Side-chain preferences of an antibody Fv against a cyanobacterial Rho-binding antiterminator

The surface covered by the antibody took in the target's N-terminal loop, a stretch of strands with the turn between them, and a loop near the C-terminus. It mixed exposed hydrophobic side chains with arginines and acidic residues. The target was a Rho-binding antiterminator from Cyanobacteriota, possibly a single domain of the full protein. All structures and binding effects described here were predicted by computation, and none should be taken as an experimental finding.

Target sequence: MDDYYLVDCGFHDQLEALATLRQICQISYRTVTGEVVEVQDQIVDVYAANHADFLKLKNGTEIRLDRLISVNGNPTRLAS

Starting Fv: VH: EVQLQQSGTVLARPGASVKMSCEASGYTFTDYWMHWVKQRPGQGLEWIGAIHLGNGKTSYIQKFKGKAKLTAVTSTTSVYMELSSLTNEDSAVYYCTLEKPRGYIEYWGQGTLVTVSA VL: EIVLTQSPVTLSVTPGDSVSLSCRASRDITVAFHWFQQTSHESPRLLIKYMKLLASGIPSRFSGSGSGTDFTLSINSVETEDFGMYFCQQDKTRPYTFGGGTKLEIK

Predicted complex (target, then binder):
Amino acid sequence: MDDYYLVDCGFHDQLEALATLRQICQISYRTVTGEVVEVQDQIVDVYAANHADFLKLKNGTEIRLDRLISVNGNPTRLAS
Amino acid sequence: EVQLQQSGTVLARPGASVKMSCEASGYTFTDYWMHWVKQRPGQGLEWIGAIHLGNGKTSYIQKFKGKAKLTAVTSTTSVYMELSSLTNEDSAVYYCTLEKPRGYIEYWGQGTLVTVSA
Amino acid sequence: EIVLTQSPVTLSVTPGDSVSLSCRASRDITVAFHWFQQTSHESPRLLIKYMKLLASGIPSRFSGSGSGTDFTLSINSVETEDFGMYFCQQDKTRPYTFGGGTKLEIK
Repeated sequence: MDDYYLVDCGFHDQLEALATLRQICQISYRTVTGEVVEVQDQIVDVYAANHADFLKLKNGTEIRLDRLISVNGNPTRLAS
Repeated sequence: EVQLQQSGTVLARPGASVKMSCEASGYTFTDYWMHWVKQRPGQGLEWIGAIHLGNGKTSYIQKFKGKAKLTAVTSTTSVYMELSSLTNEDSAVYYCTLEKPRGYIEYWGQGTLVTVSA
Repeated sequence: EIVLTQSPVTLSVTPGDSVSLSCRASRDITVAFHWFQQTSHESPRLLIKYMKLLASGIPSRFSGSGSGTDFTLSINSVETEDFGMYFCQQDKTRPYTFGGGTKLEIK
């Protein structure tokens, strides 16, 4: 199991709000292979599984929250 | 406080091999990559490759495949780089660097000077 | 392999001047772009991460900007400790690459 780094609860709450409002977001993240990508899509779910938090996009992509770099220009904050 | 301590200066002959070390302290995660960077005197920085501290997986830039070999010892949090078939072109300072969990290089060792001369 | 091209190669200034250093990528690297500083005989240190975010302990006279392929490091009112080498770096994809460097030197 990869180590998971908790994200800040304020950032987590922001993601849940965006999902509730069904807003199109500009999302930058690091893929499982280490490549950085950008996507524009709706967040349709924010959920917990396997001791980590995830978001799911409308196109079916699932992103572990500690792999996020930014959402709508707002950088990810890790809890610590 | 993450700290990277590298092994000391190496004097080597052409054609020999050298093995240098980088020991990491002050962290609690195994999901880090240790990267190696070459800097010849008065020159820029050249990425060699990386090794994952948790599983030993490696990647190298093409120029260093077969030239550099990265290994890790999980029980001591030490990484080693072996350079083979040394030439004068290999005389440089070699840095180990640690990639932060969010995917950027942040922590640097003090460097290991390698001098190759007849 | 993604090539990073830095300009100028050397920049001669007087303390108190404001300067900009340029780095261009051979293809779009999104936000996966960082600046490093190397002064004297020391190891490089991270200056700016993800194009514009200051690393811990870096003074606010440093700032970064750019987009996709064209990136700028700005220093507002250069101080004597700022002289040295500046390197850009990409980690969008492996192999990671560095720019050739810009030397910031006293006029």

Numbering runs sequentially along each chain, without a standard antibody scheme. Antibody residues are marked VH or VL, and unmarked residues belong to the target. Each mutant was built on and compared with the best design so far, termed the reference, which was initially the starting Fv.

The first mutant was VL K92Y/Y96D, in CDR-L3. VL K92 formed a salt bridge with E35 and hydrogen bonded to the V36 backbone, while VL Y96 grazed R30. The mutant was expected to be a weaker binder and was set aside. It could not be placed reliably on the target, and the effects of losing the lysine's charge and the tyrosine's ring could not be separated.

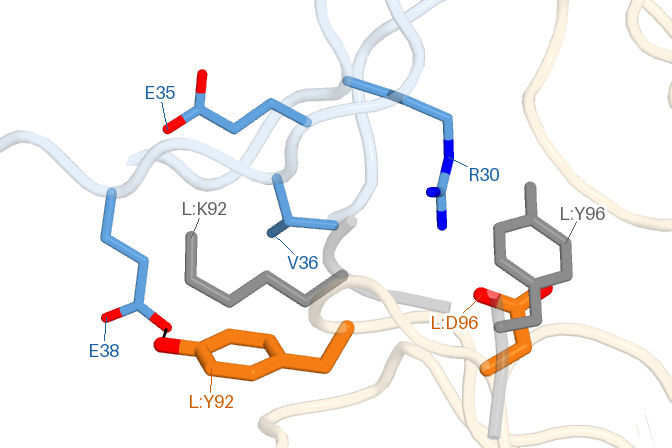
VL K92Y/Y96D with R30, E35, V36 and E38, showing old side chains in gray, new ones in orange and target residues in blue. Here and below, any dashes link polar atoms that lie close in one sampled model; only those that persist from model to model count as bonds in the text.

VH Y32H changed a CDR-H1 tyrosine that made only marginal contact with Y5. Expected to be a stronger binder, this mutant became the reference. The histidine packed against Y5 and hydrogen bonded to it, suggesting that the smaller polar ring fitted better there. VH D31 also gained a salt bridge to R64, VH W33 packed on T33 and VH K100 on Y5. Some contacts with R30, V36 and E38 were lost in exchange.

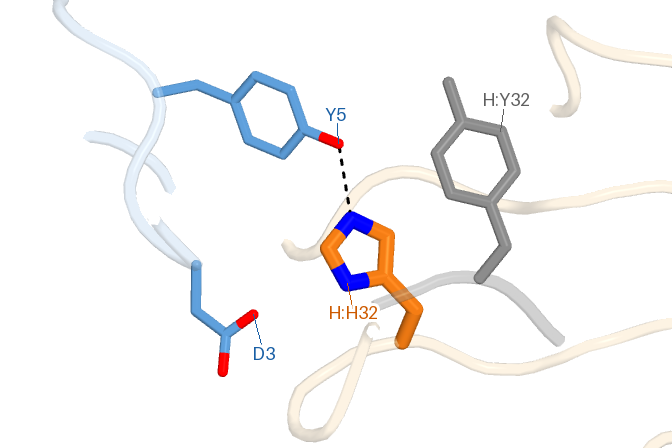
VH Y32H with D3 and Y5.

In CDR-H3, VH P101R replaced a proline resting on Y5 and D66. A much weaker binder was expected, and the reference stood. No dependable pose emerged. The proline may have held the loop in shape, and arginine would also have brought positive charge toward R64 and R67.

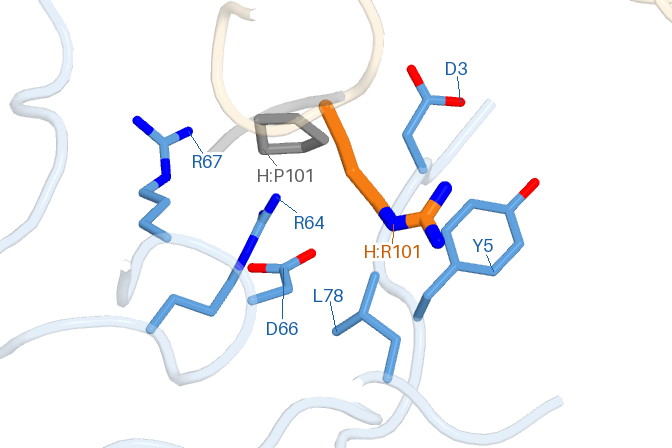
VH P101R with Y5, R64, D66 and R67.

VL T30K/Y50F altered a threonine at the edge of contact with E38 and a tyrosine lying against I69 and P75. The pair was expected to make a stronger binder, and both substitutions were carried forward. The lysine packed on E38, the phenylalanine kept the tyrosine's partners, and VH W33 gained a hydrogen bond to the V32 backbone. A positive residue beside a glutamate and a nonpolar ring on a hydrophobic patch were both plausible gains, but neither was tested alone.

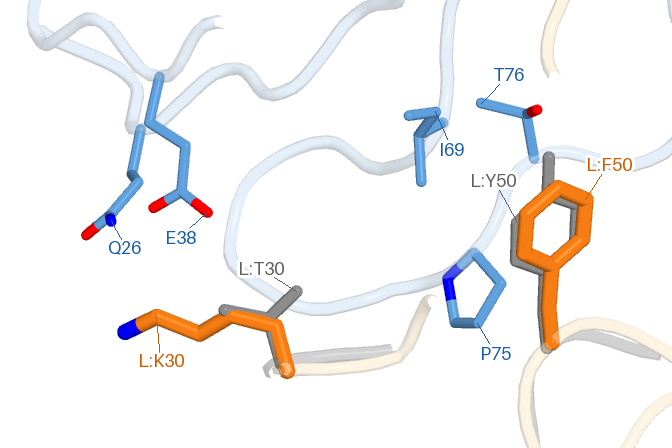
VL T30K/Y50F with E38, I69 and P75.

VH R102Y changed a deeply engaged CDR-H3 residue. The arginine's backbone hydrogen bonded to R30 and D66, its side chain bonded to T76, and it packed against D66, R67, L68, T76 and L78. With tyrosine, the Fv was expected to be a far weaker binder and was not retained. Its placement was uncertain, perhaps because a broad, rigid ring could not follow the arginine's path.

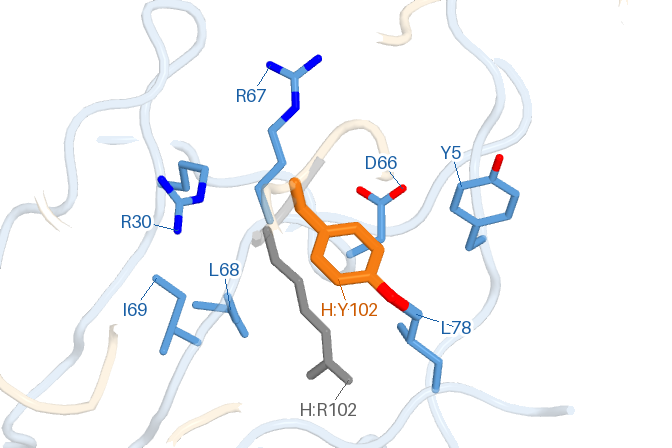
VH R102Y with R30, D66, R67, L68 and L78.

VH R102D put an acid at the same position, in place of the arginine spanning D66 to L68 and reaching T76. This too was expected to be a far weaker binder, and it was dropped. The complex could not be modelled with confidence. Aspartate was probably too short to reach T76, and its charge may have been unwelcome near D66 and the leucines.

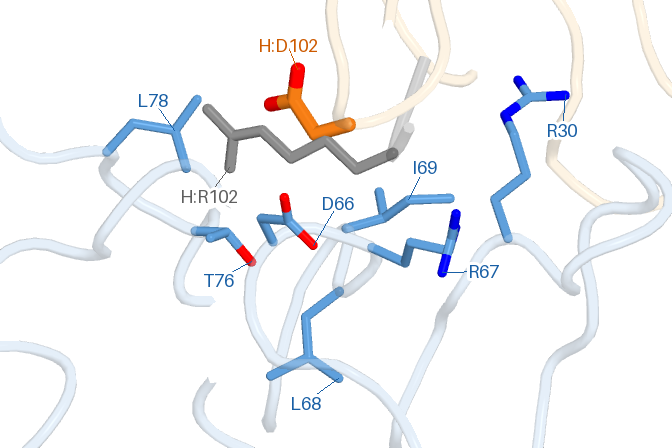
VH R102D with D66, L68, T76 and L78.

VL Y96W replaced a tyrosine that, in the current reference, hydrogen bonded to R30. The expectation was a weaker binder, so tyrosine stayed. Tryptophan made no persistent contact with the target, although VH E99 gained a salt bridge to R30. The tyrosine hydroxyl therefore seemed to offer something that a larger ring could not.

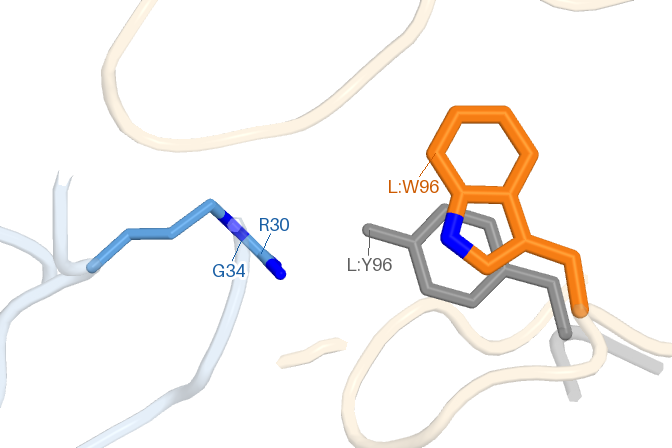
VL Y96W with R30 and G34.

VH Y27A/VL Y96V exchanged two tyrosines, the first packed on M1 and the second bonded to R30. The combination was expected to be a much weaker binder and went no further. No credible pose was obtained. Valine could not supply the bond to R30, consistent with the tryptophan result, but the loss of the VH ring may have mattered as well.

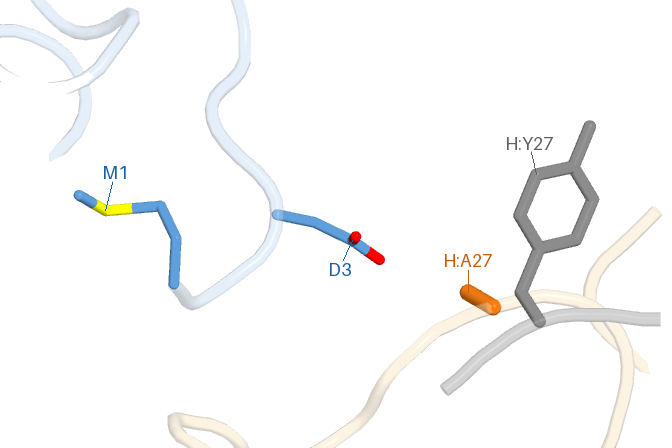
VH Y27A with M1 and D3.

VH R102Q returned to the arginine that lay against R67, L68 and L78 and bonded to T76. This mutant was expected to be a stronger binder and took over as the reference. Glutamine preserved the backbone bonds to R30 and D66, a hydrogen bond to T76 and the packing on R67 and L78, and it added a bond to the L68 backbone. Together with tyrosine and aspartate, it suggested that the site needed a slender, flexible polar side chain of sufficient reach. Neutrality may have helped beside the target's own arginines.

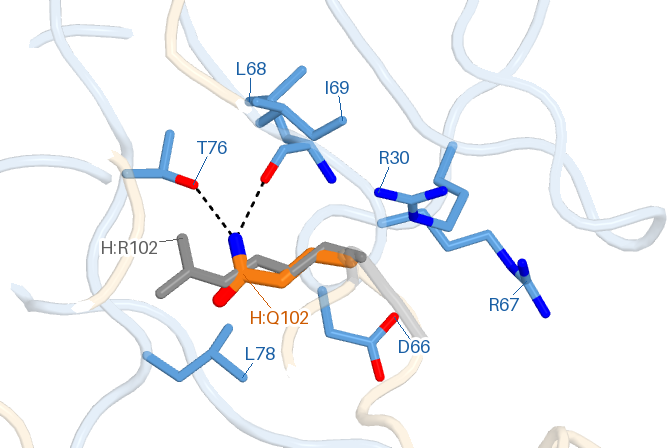
VH R102Q with R30, D66, R67, L68, T76 and L78.

VH T28R/VL L53F changed a threonine that brushed M1 and D3 and a CDR-L2 leucine packed on P75 and R77. The result was expected to be a far weaker binder, and neither substitution was kept. The arginine hydrogen bonded to the M1 backbone, but the phenylalanine packed only on P75, and VL K52 lost its own contact with that proline. A poorer fit along the C-terminal loop was one possible cause, though the arginine could not be excluded.

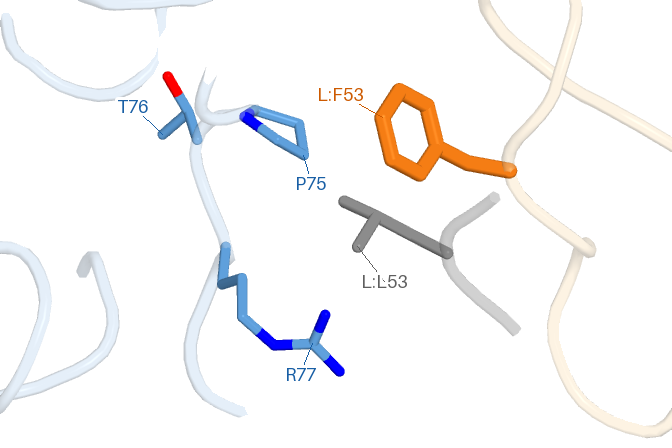
VL L53F with P75, T76 and R77.

VL A32D placed an acid where alanine no longer had any consistent target contact. Expected binding was essentially unchanged, and the reference was retained. The aspartate only skimmed R30, V36 and I69. VH Y104 gained packing on L78, and VL K92 traded its packing on V36 for a salt bridge to E38. These small shifts apparently balanced out.

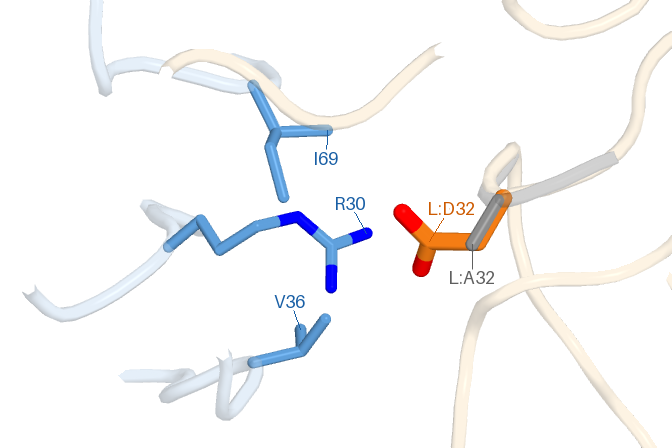
VL A32D with R30, V36 and I69.

In VH H52Y/VL L54I, the original histidine lightly touched V32 and the leucine bonded to R77 through its backbone. The mutant was expected to be a comparable binder and was not adopted. Tyrosine packed on V32, with no evident net benefit. Isoleucine kept the bond to R77, as was reasonable for a main-chain interaction.

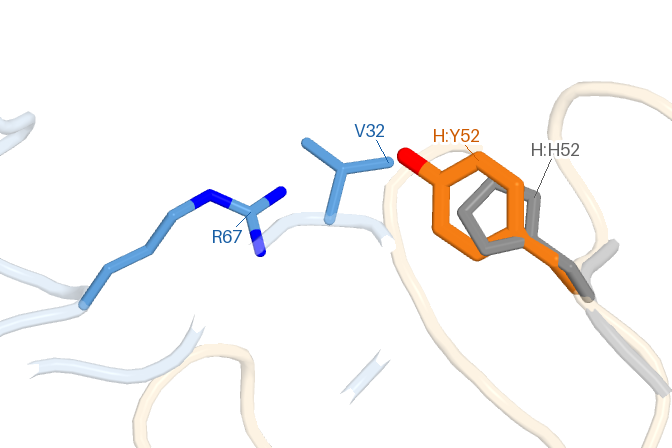
VH H52Y with V32 and R67.

VH T28N revisited the threonine on the fringe of M1 and D3. Neither a stronger nor a weaker binder was expected, so threonine remained. Asparagine packed on D3, VH Y27 gained contacts with D3 and the Y4 backbone, and VH P101 reached R67. The added contacts did not explain the flat outcome.

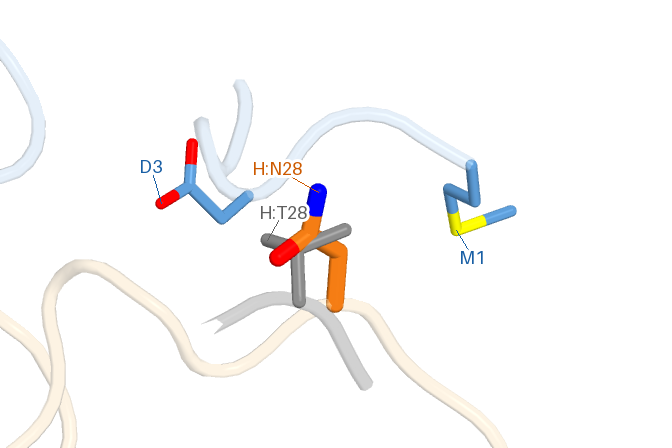
VH T28N with M1 and D3.

VH T30N/VL R94E replaced a threonine hydrogen bonded to D3 and an arginine in glancing contact with T33 and G34. Together they were expected to give a much weaker binder and were discarded. The binding mode was left unresolved. Disruption of the bond to D3 or the charge reversal in CDR-L3 could each have been responsible.

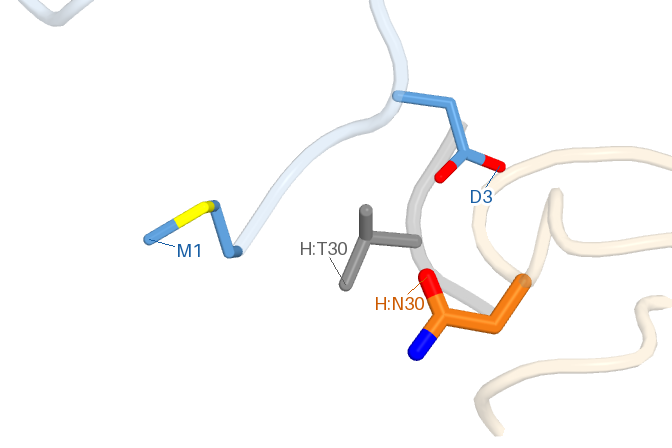
VH T30N with M1 and D3.

VH P101Y put an aromatic ring in place of the proline on Y5 and D66. This Fv was expected to be a weaker binder, and proline was kept. Tyrosine packed on Y5 and L78, but the antibody shifted on the target. VH F29 picked up D3 and Y5 and the VH D31 backbone bonded to R67, whereas VH H32 lost its hold on Y5 and VH W33 left T33. As with arginine, a large side chain seemed a poor substitute for the compact, rigid proline.

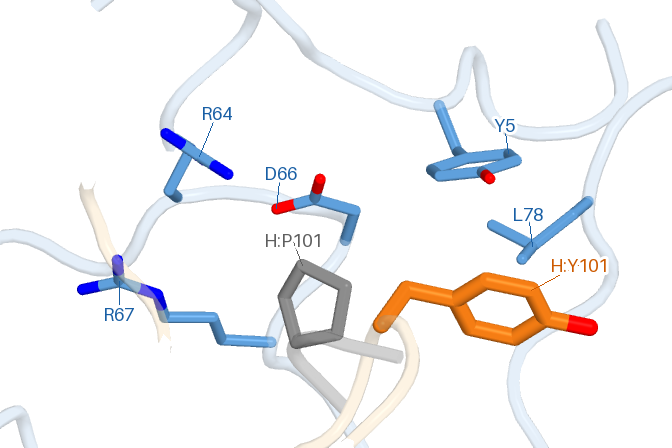
VH P101Y with Y5, D66 and L78.

VH D31E/Y104W enlarged an aspartate that formed salt bridges with R64 and R67 and a tyrosine that just reached L78. A far weaker binder was expected, leaving the reference unchanged. No trustworthy pose was found. The longer acid may have misaligned the salt bridges, or the tryptophan may have crowded CDR-H3.

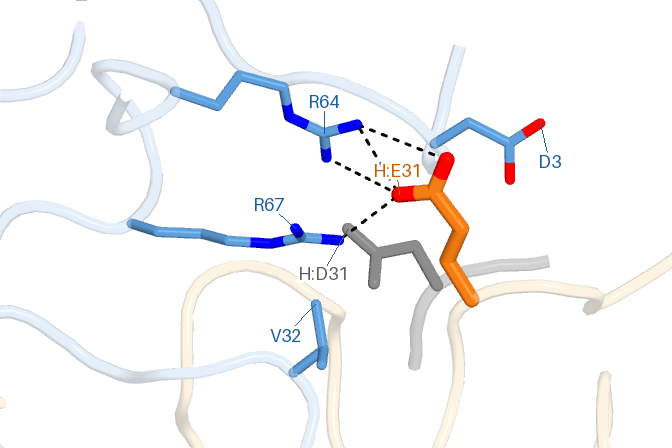
VH D31E with R64 and R67.

The best design overall thus carried VH Y32H/R102Q and VL T30K/Y50F. It was expected to be a far stronger binder than the starting Fv, although its modelled interface was only moderately confident.

Final Fv: VH: EVQLQQSGTVLARPGASVKMSCEASGYTFTDHWMHWVKQRPGQGLEWIGAIHLGNGKTSYIQKFKGKAKLTAVTSTTSVYMELSSLTNEDSAVYYCTLEKPQGYIEYWGQGTLVTVSA VL: EIVLTQSPVTLSVTPGDSVSLSCRASRDIKVAFHWFQQTSHESPRLLIKFMKLLASGIPSRFSGSGSGTDFTLSINSVETEDFGMYFCQQDKTRPYTFGGGTKLEIK

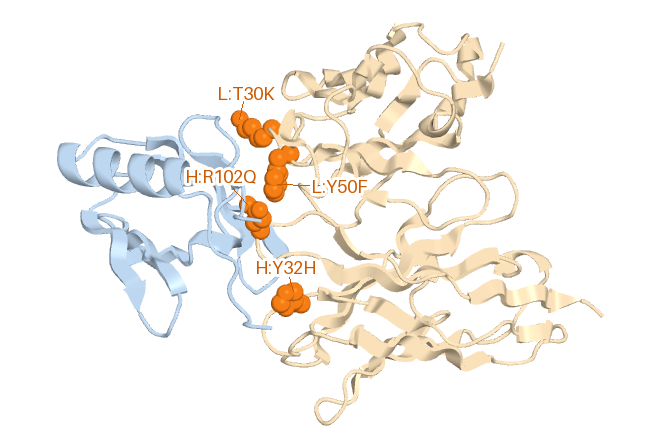
The final complex, with the target in pale blue, the Fv in pale orange and side chains that differ from the start as orange spheres.

The predictions favored an interface built around CDR-H3, with a compact proline at VH 101 against Y5 and D66 and a slender, neutral amide at VH 102 reaching L68 and T76. In CDR-H1, they favored a small polar ring at VH 32 for Y5, alongside a threonine at VH 30 for D3, an aspartate at VH 31 for R64 and R67, and a tryptophan at VH 33 for V32 and T33. R30 was met by an acid at VL 91 and the tyrosine hydroxyl at VL 96. The patch around I69 and P75 suited nonpolar residues at VL 50 and 53, with lysine at VL 30 beside E38, although these were changed only in pairs. The predictions argued against large side chains at VH 101, an aromatic ring or short acid at VH 102, and replacing the tyrosine at VL 96. Extra peripheral contact from VH 28, VH 52 or VL 32 brought no predicted gain.